Engineer: The target is a DUF3024 domain-containing protein from Streptosporangiaceae.

Target sequence: MSADRLVAGRRPLVVTAAQCAERLRVELEQYGIAADVHEGYGLALVSVWVELVVWTDGGYFRWRSGRTSTSGRPVYAFAPASDVVTAARRVAHRYGQLRQRYPRPPYLAEDGS

Starting minibinder: SAREVRRIRLFVFPAENGVVVFLQRVYRDGRATIKVLNSMSVRKARRLARRLARRAPVEFAFFPELAERLR

In silico complex, binder last:
């Protein structure tokens, strides 16, 4: 199969990035987590918290795991968008880690008012 | 002031003819906004990142290989 056929015969995705992101947003509500969806150009972001933004192209959800590689680069977690239940559980777990590390919302702490 | 931008994060994604950029502004009062920007060339994205850096620290939040192309 040539690259021209892949581009010219583009098949629609089963589920769009926006649809995947909305499904994740809804699933996160089961954990008591409110998030916002932003989408465009075949991509979507689920903004869970200022330090936790999940992105998707419709195939996978991806987010920063909080780990750093030996070369100092951030390590990304990923989950198939086809299994939104598992993705939401893992994102919610990461959110819990962040909230334990930053129990006061960082916006309020940094504002200092 | 509370409306001053404290930090900018750019979520940069590969696209057929360049990159797609989502821009997050984090304000001093703790609010954050995300804006979806047009797709653009890597050169235009670099110019954007450099322009924004004059206003606030810029962080790239994406695959490491894209970060090097935009620094």
């Amino acid at each position: 199969m040539s690259a021209d056929r892949l581009v010219a015969g583009r098949r629609p995705l089963v589920v769009t990035a926006a649809q995947c992101a909305e499904r994740l947003r809804v699933e996160l509500e089961q954990y008591g987590i409110a998030a916002d969806v932003h989408e465009g150009y075949g991509l979507a972001l689920v903004s869970v918290w200022v330090e936790l933004v999940v992105w998707t192209d419709g195939g996978y959800f991806r987010w920063r795991s909080g780990r750093t590689s030996t070369s100092g680069r951030p390590v990304y977690a990923f989950a198939p968008a086809s299994d939104v239940v598992t993705a939401a559980r893992r994102v919610a777990h990461r959110y819990g880690q962040l909230r334990q590390r930053y129990p006061r919302p960082p916006y309020l702490a940094e504002d200092g008012s | 002031s509370a409306r001053e931008v404290r930090r900018i994060r750019l979520f940069v994604f590969p696209a057929e003819n360049g990159v797609v950029v989502f821009l997050q502004r984090v304000y001093r009062d703790g609010r954050a906004t995300i804006k979806v920007l047009n797709s653009m060339s890597v050169r235009k994205a670099r110019r954007l990142a450099r322009r924004l850096a004059r206003r606030a620290p810029v962080e790239f939040a994406f695959f490491p290989e894209l970060a090097e192309r935009l620094r």

Analyst: All structures and binding effects here are predictions from computed models, not measurements.

Engineer: What does F62Y do in the binder?

Analyst: It is predicted to be tolerated, so the starting design remains our reference, the best so far. In a binder loop, F62 makes a backbone hydrogen bond to target Y76. The tyrosine rests against target W55 instead, and binder E68 loses its salt bridge to target R73, with little net effect.

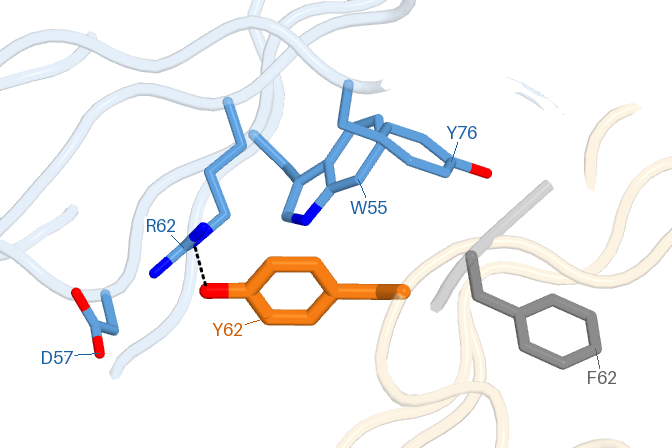
F62Y near target W55, D57, R62 and Y76, with the old side chain gray, the new one orange and target residues blue. These views use one predicted model apiece and draw its polar contacts as dashes; the text goes by what most predictions agree on, which may be fewer bonds.

Engineer: And N38H, on the binder's third strand?

Analyst: Predicted affinity holds level, and the reference stays. The asparagine hydrogen-bonds to target Y41, whereas histidine lies against it. Ring packing may be a roughly even trade for that polar contact.

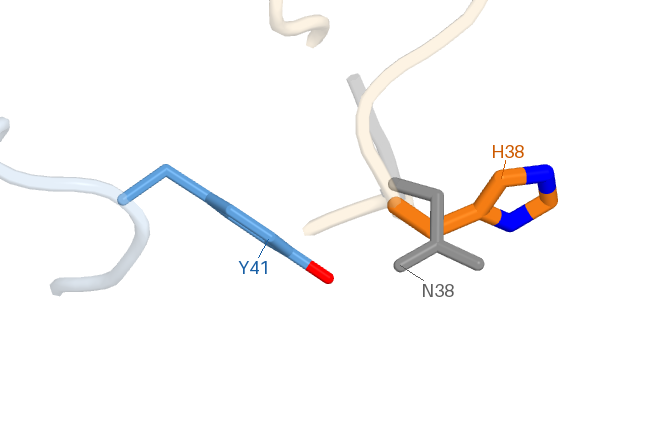
N38H beside target Y41.

Engineer: How does F11V fare on the first strand?

Analyst: The modelled interface deteriorates sharply, and the swap is dropped. Binder F11 sits against target L45 and V53, a hydrophobic patch on the target's strands. Valine is also hydrophobic but probably too short to cover it. The mutant cannot be placed reliably on the target, so its contacts are unknown.

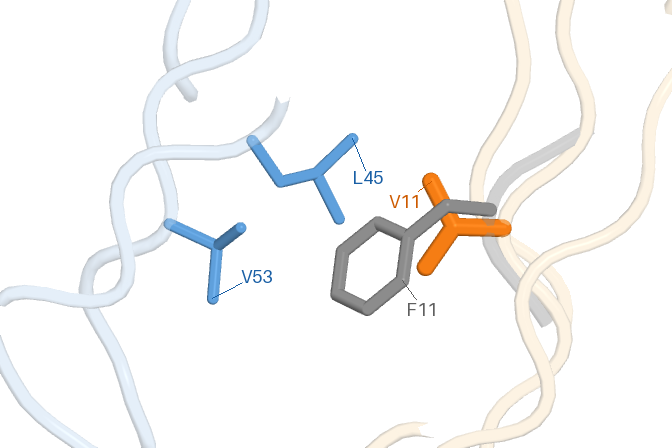
F11V laid onto the reference pose, with target L45 and V53.

Engineer: What about R28N together with N38W?

Analyst: The pair is predicted to be tolerated and is not carried forward. Binder loop position 28 has no consistent target contact with either residue. The tryptophan replaces the hydrogen bond to target Y41 with packing, much as histidine does. Elsewhere, binder V36 gains contact with target H38, and binder E68 loses its bridge to target R73.

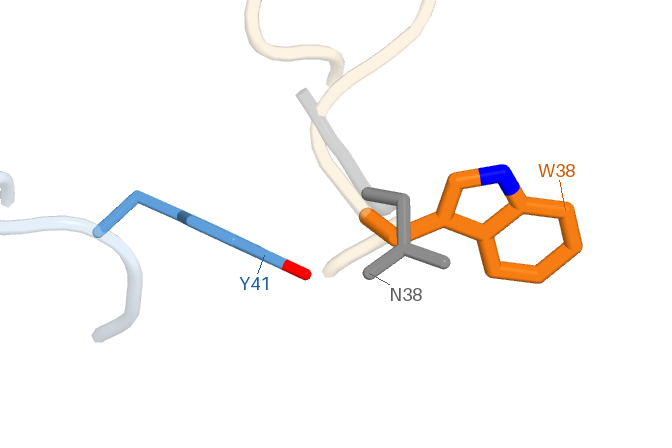
N38W next to target Y41.

Engineer: What happens with E68K, a charge reversal in the second helix?

Analyst: Predicted affinity is essentially unchanged, and so is the reference. The glutamate forms a salt bridge with target R73, while lysine hardly reaches that arginine. Since even the opposite charge is accepted, the bridge seems to contribute little.

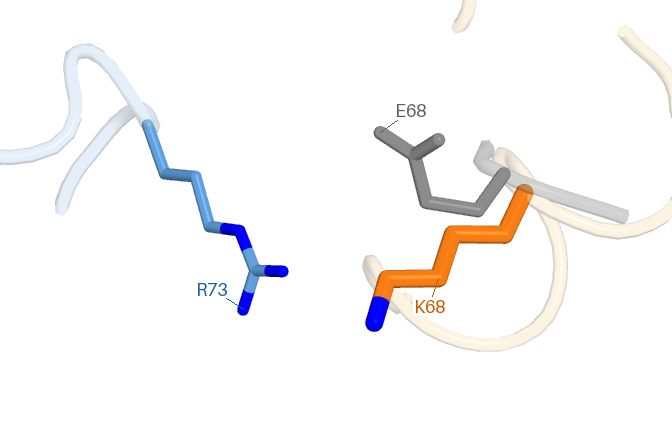
E68K and target R73.

Engineer: How about F63E in the binder loop?

Analyst: The modelled interface is no better or worse, so we keep the reference. Binder F63 leans on target W55, and glutamate finds no lasting contact. This aromatic pairing appears dispensable, unlike the packing of binder F11.

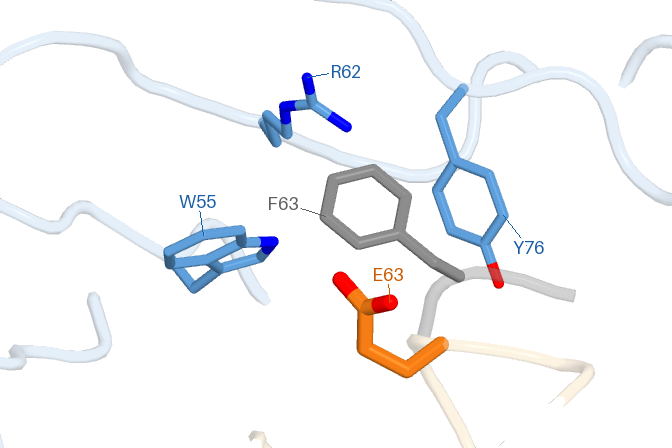
F63E with target W55, R62 and Y76.

Engineer: And the shorter acid, F63D?

Analyst: It is also predicted to be tolerated, without displacing the reference. Aspartate gives up the packing against target W55 and makes no stable replacement, and binder E68 parts from target R73. That supports the view that neither contact matters much.

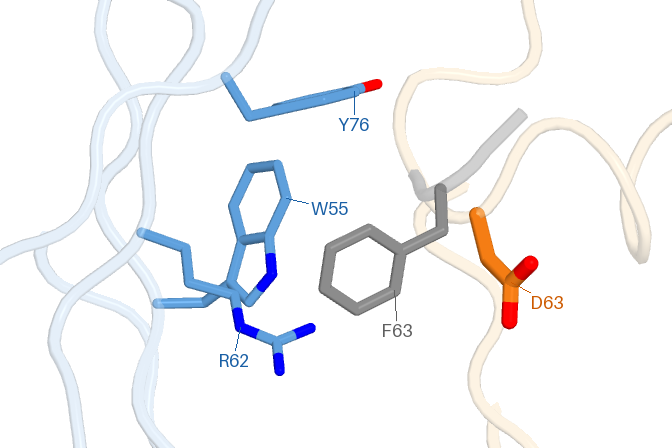
F63D with target W55, R62 and Y76.

Engineer: What does F22M do on the second strand?

Analyst: Predicted affinity falls, so the phenylalanine stays. Binder F22 spans target H38, L43 and L45. The mutant has no trustworthy pose from which to read new contacts, but a flexible methionine may cover that surface less well than a broad, rigid ring.

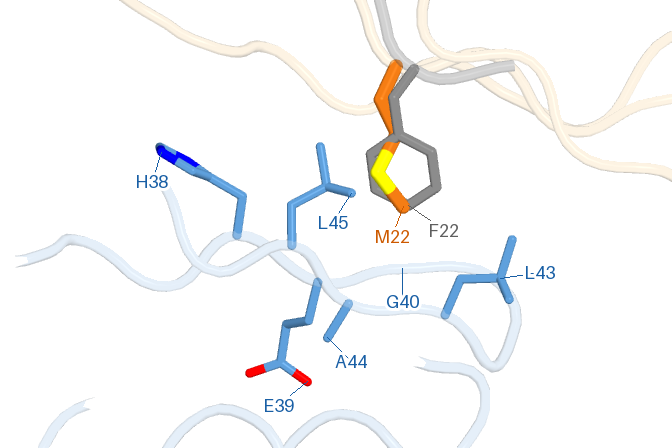
F22M among target H38, E39, G40, L43, A44 and L45.

Engineer: Back in the loop, what comes of F62G?

Analyst: The modelled interface improves, and this mutant becomes the reference. The backbone hydrogen bond from binder F62 to target Y76 disappears, and glycine only grazes target W55 and Y76, so the contacts don't explain the gain. Given that tyrosine is neutral here, the loop may benefit from shedding a ring or from glycine's backbone freedom.

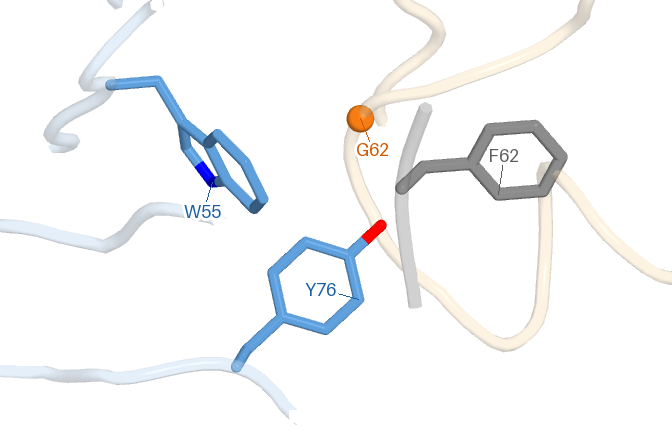
F62G near target W55 and Y76.

Engineer: With F62G in place, what about N38G?

Analyst: Predicted affinity rises, and the reference now carries both glycines. The asparagine's hydrogen bond to target Y41 gives way to a marginal touch, so again no new contact accounts for it. Histidine and tryptophan pack there with no evident benefit. Perhaps having no side chain lets the neighbouring part of the strand settle better.

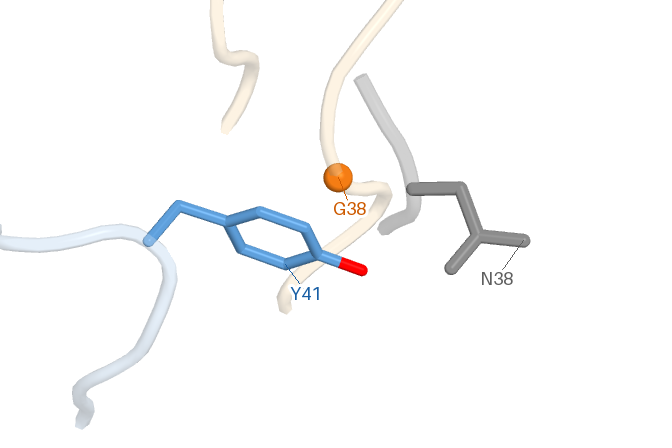
N38G beside target Y41.

Engineer: How does R9Y combined with F63D compare?

Analyst: Predicted affinity stays about the same, and neither swap is kept. In the reference, R9 on the binder's first strand forms a salt bridge with target E51 and a hydrogen bond to the backbone of target V50. Tyrosine hydrogen-bonds to E51 and packs against it, which may compensate. Binder D63 only brushes target W55, where F63 packs. The mutant also loses the packing of binder F22 on target H38, and the contacts of binder Q24 and A32 with target V50.

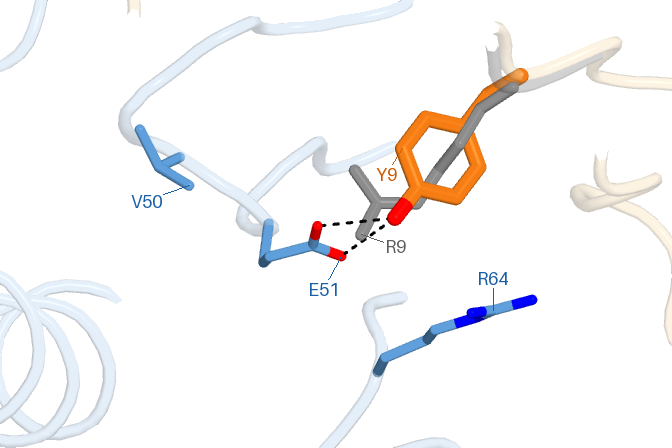
R9Y with target V50, E51 and R64.

Engineer: And R9Y with R31N?

Analyst: This combination is predicted to be tolerated, leaving the reference as it is. Binder Y9 offers just a hydrogen bond to target E51 in place of the arginine's contacts. Position 31 on the binder's third strand does not steadily engage the target before or after. The same contacts of binder F22, Q24 and A32 drop away, at no apparent cost.

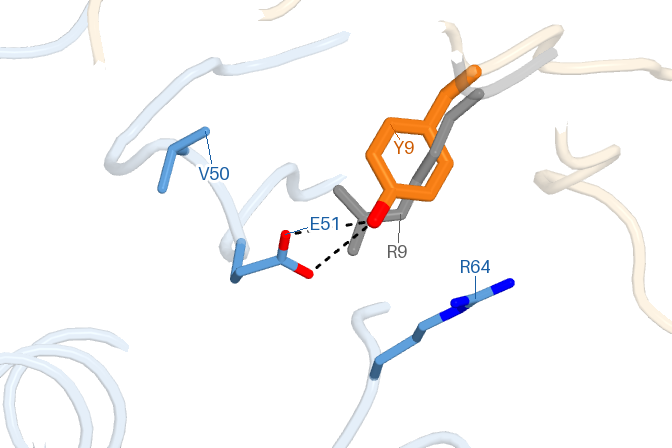
R9Y near target V50, E51 and R64.

Engineer: What if R9Y is paired with I34V?

Analyst: That is predicted to be severely damaging, and the reference stands. I34 on the binder's third strand packs against target H38 and L45. Valine still meets H38 and adds a backbone hydrogen bond to it, but no longer reaches L45. Binder Y9 now scarcely contacts target E51 and R64. Binder R7 also loses its salt bridge to target E51, and the contacts of binder F22 with target H38 and binder Q24 with target V50 go. Because R9Y is tolerated in other pairs, I suspect the shorter valine, though the combination could be responsible.

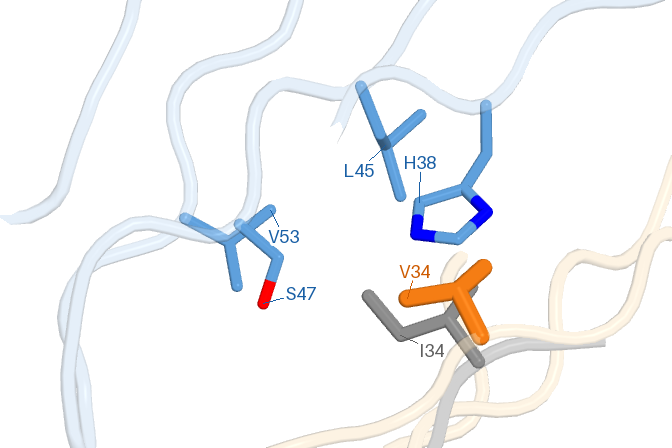
I34V with target H38, L45, S47 and V53.

Engineer: What is the result for A32T plus F63D?

Analyst: The pair is predicted to be advantageous, and both swaps enter the reference. On the binder's third strand, threonine sits against target V50 as alanine does, while D63 keeps only a faint touch of target W55. Binder I34 gains a backbone hydrogen bond to target H38. F63D alone is neutral in the starting design, so the larger threonine may help by fitting V50 more snugly, but no mutant isolates A32T.

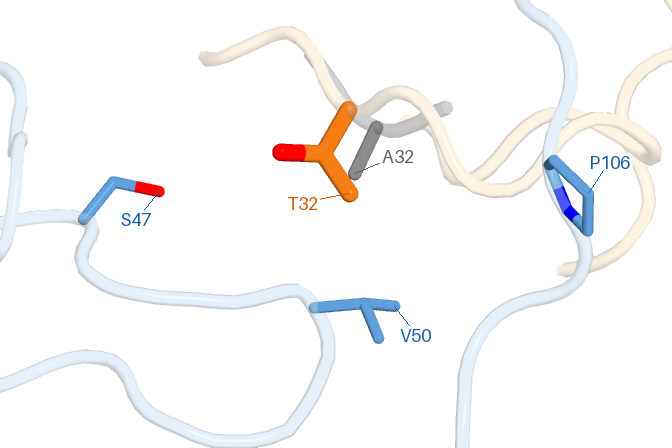
A32T near target S47, V50 and P106.

Engineer: From there, what does I34N do?

Analyst: Predicted affinity falls steeply, so isoleucine is retained. Asparagine still packs against target H38 and hydrogen-bonds to it, but the contact with target L45 is gone. The valine mutant loses that same contact, which suggests this position needs a hydrophobic side chain long enough to reach the leucine.

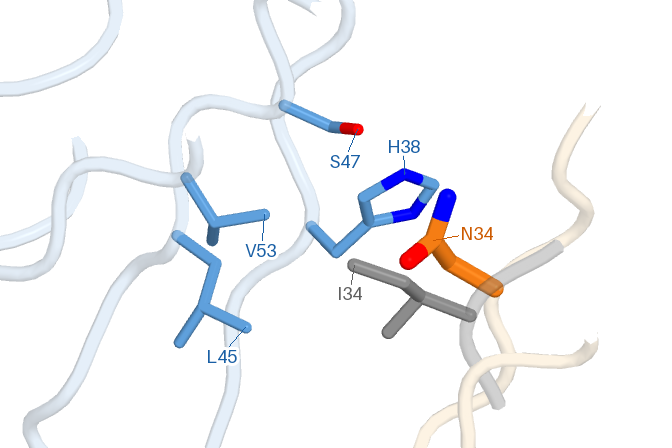
I34N with target H38, L45, S47 and V53.

Engineer: And F22I?

Analyst: The modelled interface deteriorates badly, and the reference is unchanged. Binder F22 now covers target H38, E39, L43 and L45, of which isoleucine keeps only L45. Binder I34 also loses its backbone hydrogen bond to target H38 and its packing on target L45. Taken with methionine, this implies that hydrophobicity alone is insufficient, and that the ring may also help seat the adjacent strand.

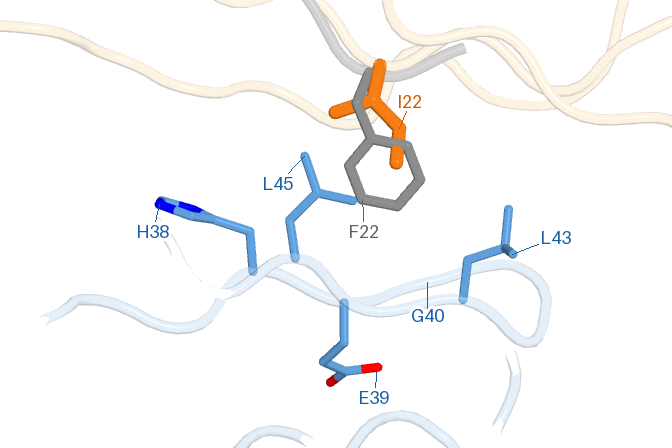
F22I among target H38, E39, G40, L43 and L45.

Engineer: Which design comes out best overall?

Analyst: The one carrying A32T, N38G, F62G and F63D. Its modelled interface is far better than the starting one and is predicted with confidence.

Its sequence is: SAREVRRIRLFVFPAENGVVVFLQRVYRDGRTTIKVLGSMSVRKARRLARRLARRAPVEFAGDPELAERLR

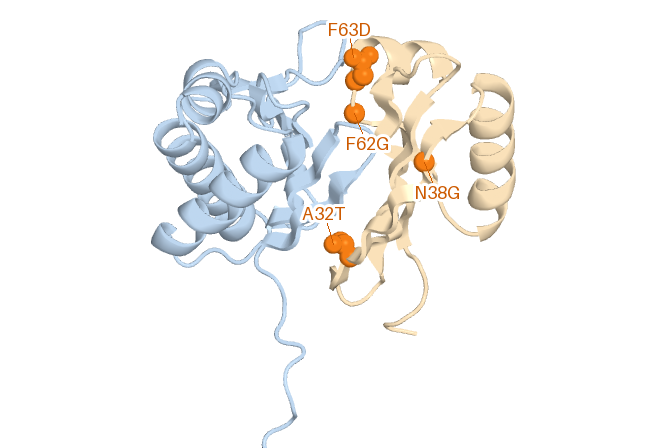
The whole final complex, with the target pale blue, the binder pale orange and side chains that differ from the start as orange spheres.

Engineer: So what does this target want from a binder?

Analyst: The predictions favor hydrophobic strands covering target L45 and its neighbours H38, L43 and V53. Binder positions 11, 22 and 34 appear to carry the interface, with broad aromatic rings at 11 and 22 and the nonpolar reach of isoleucine at 34. Binder F13, V20, V26 and V36 extend the packing, and P64 meets target Y76. Binder R7 and R9 pair with target E51, and binder E59 with target R64. Of these supporting residues only R9 is varied, and tyrosine brings no gain there.

Around that core, the models prefer glycine at binder positions 38 and 62, and T32 together with D63, while an aromatic ring at 63 and a salt bridge from 68 look optional. They argue against smaller or non-aromatic side chains at 11 and 22, and against polar or, less certainly, shorter ones at 34, where a hydrogen bond does not seem to make up for lost hydrophobic packing.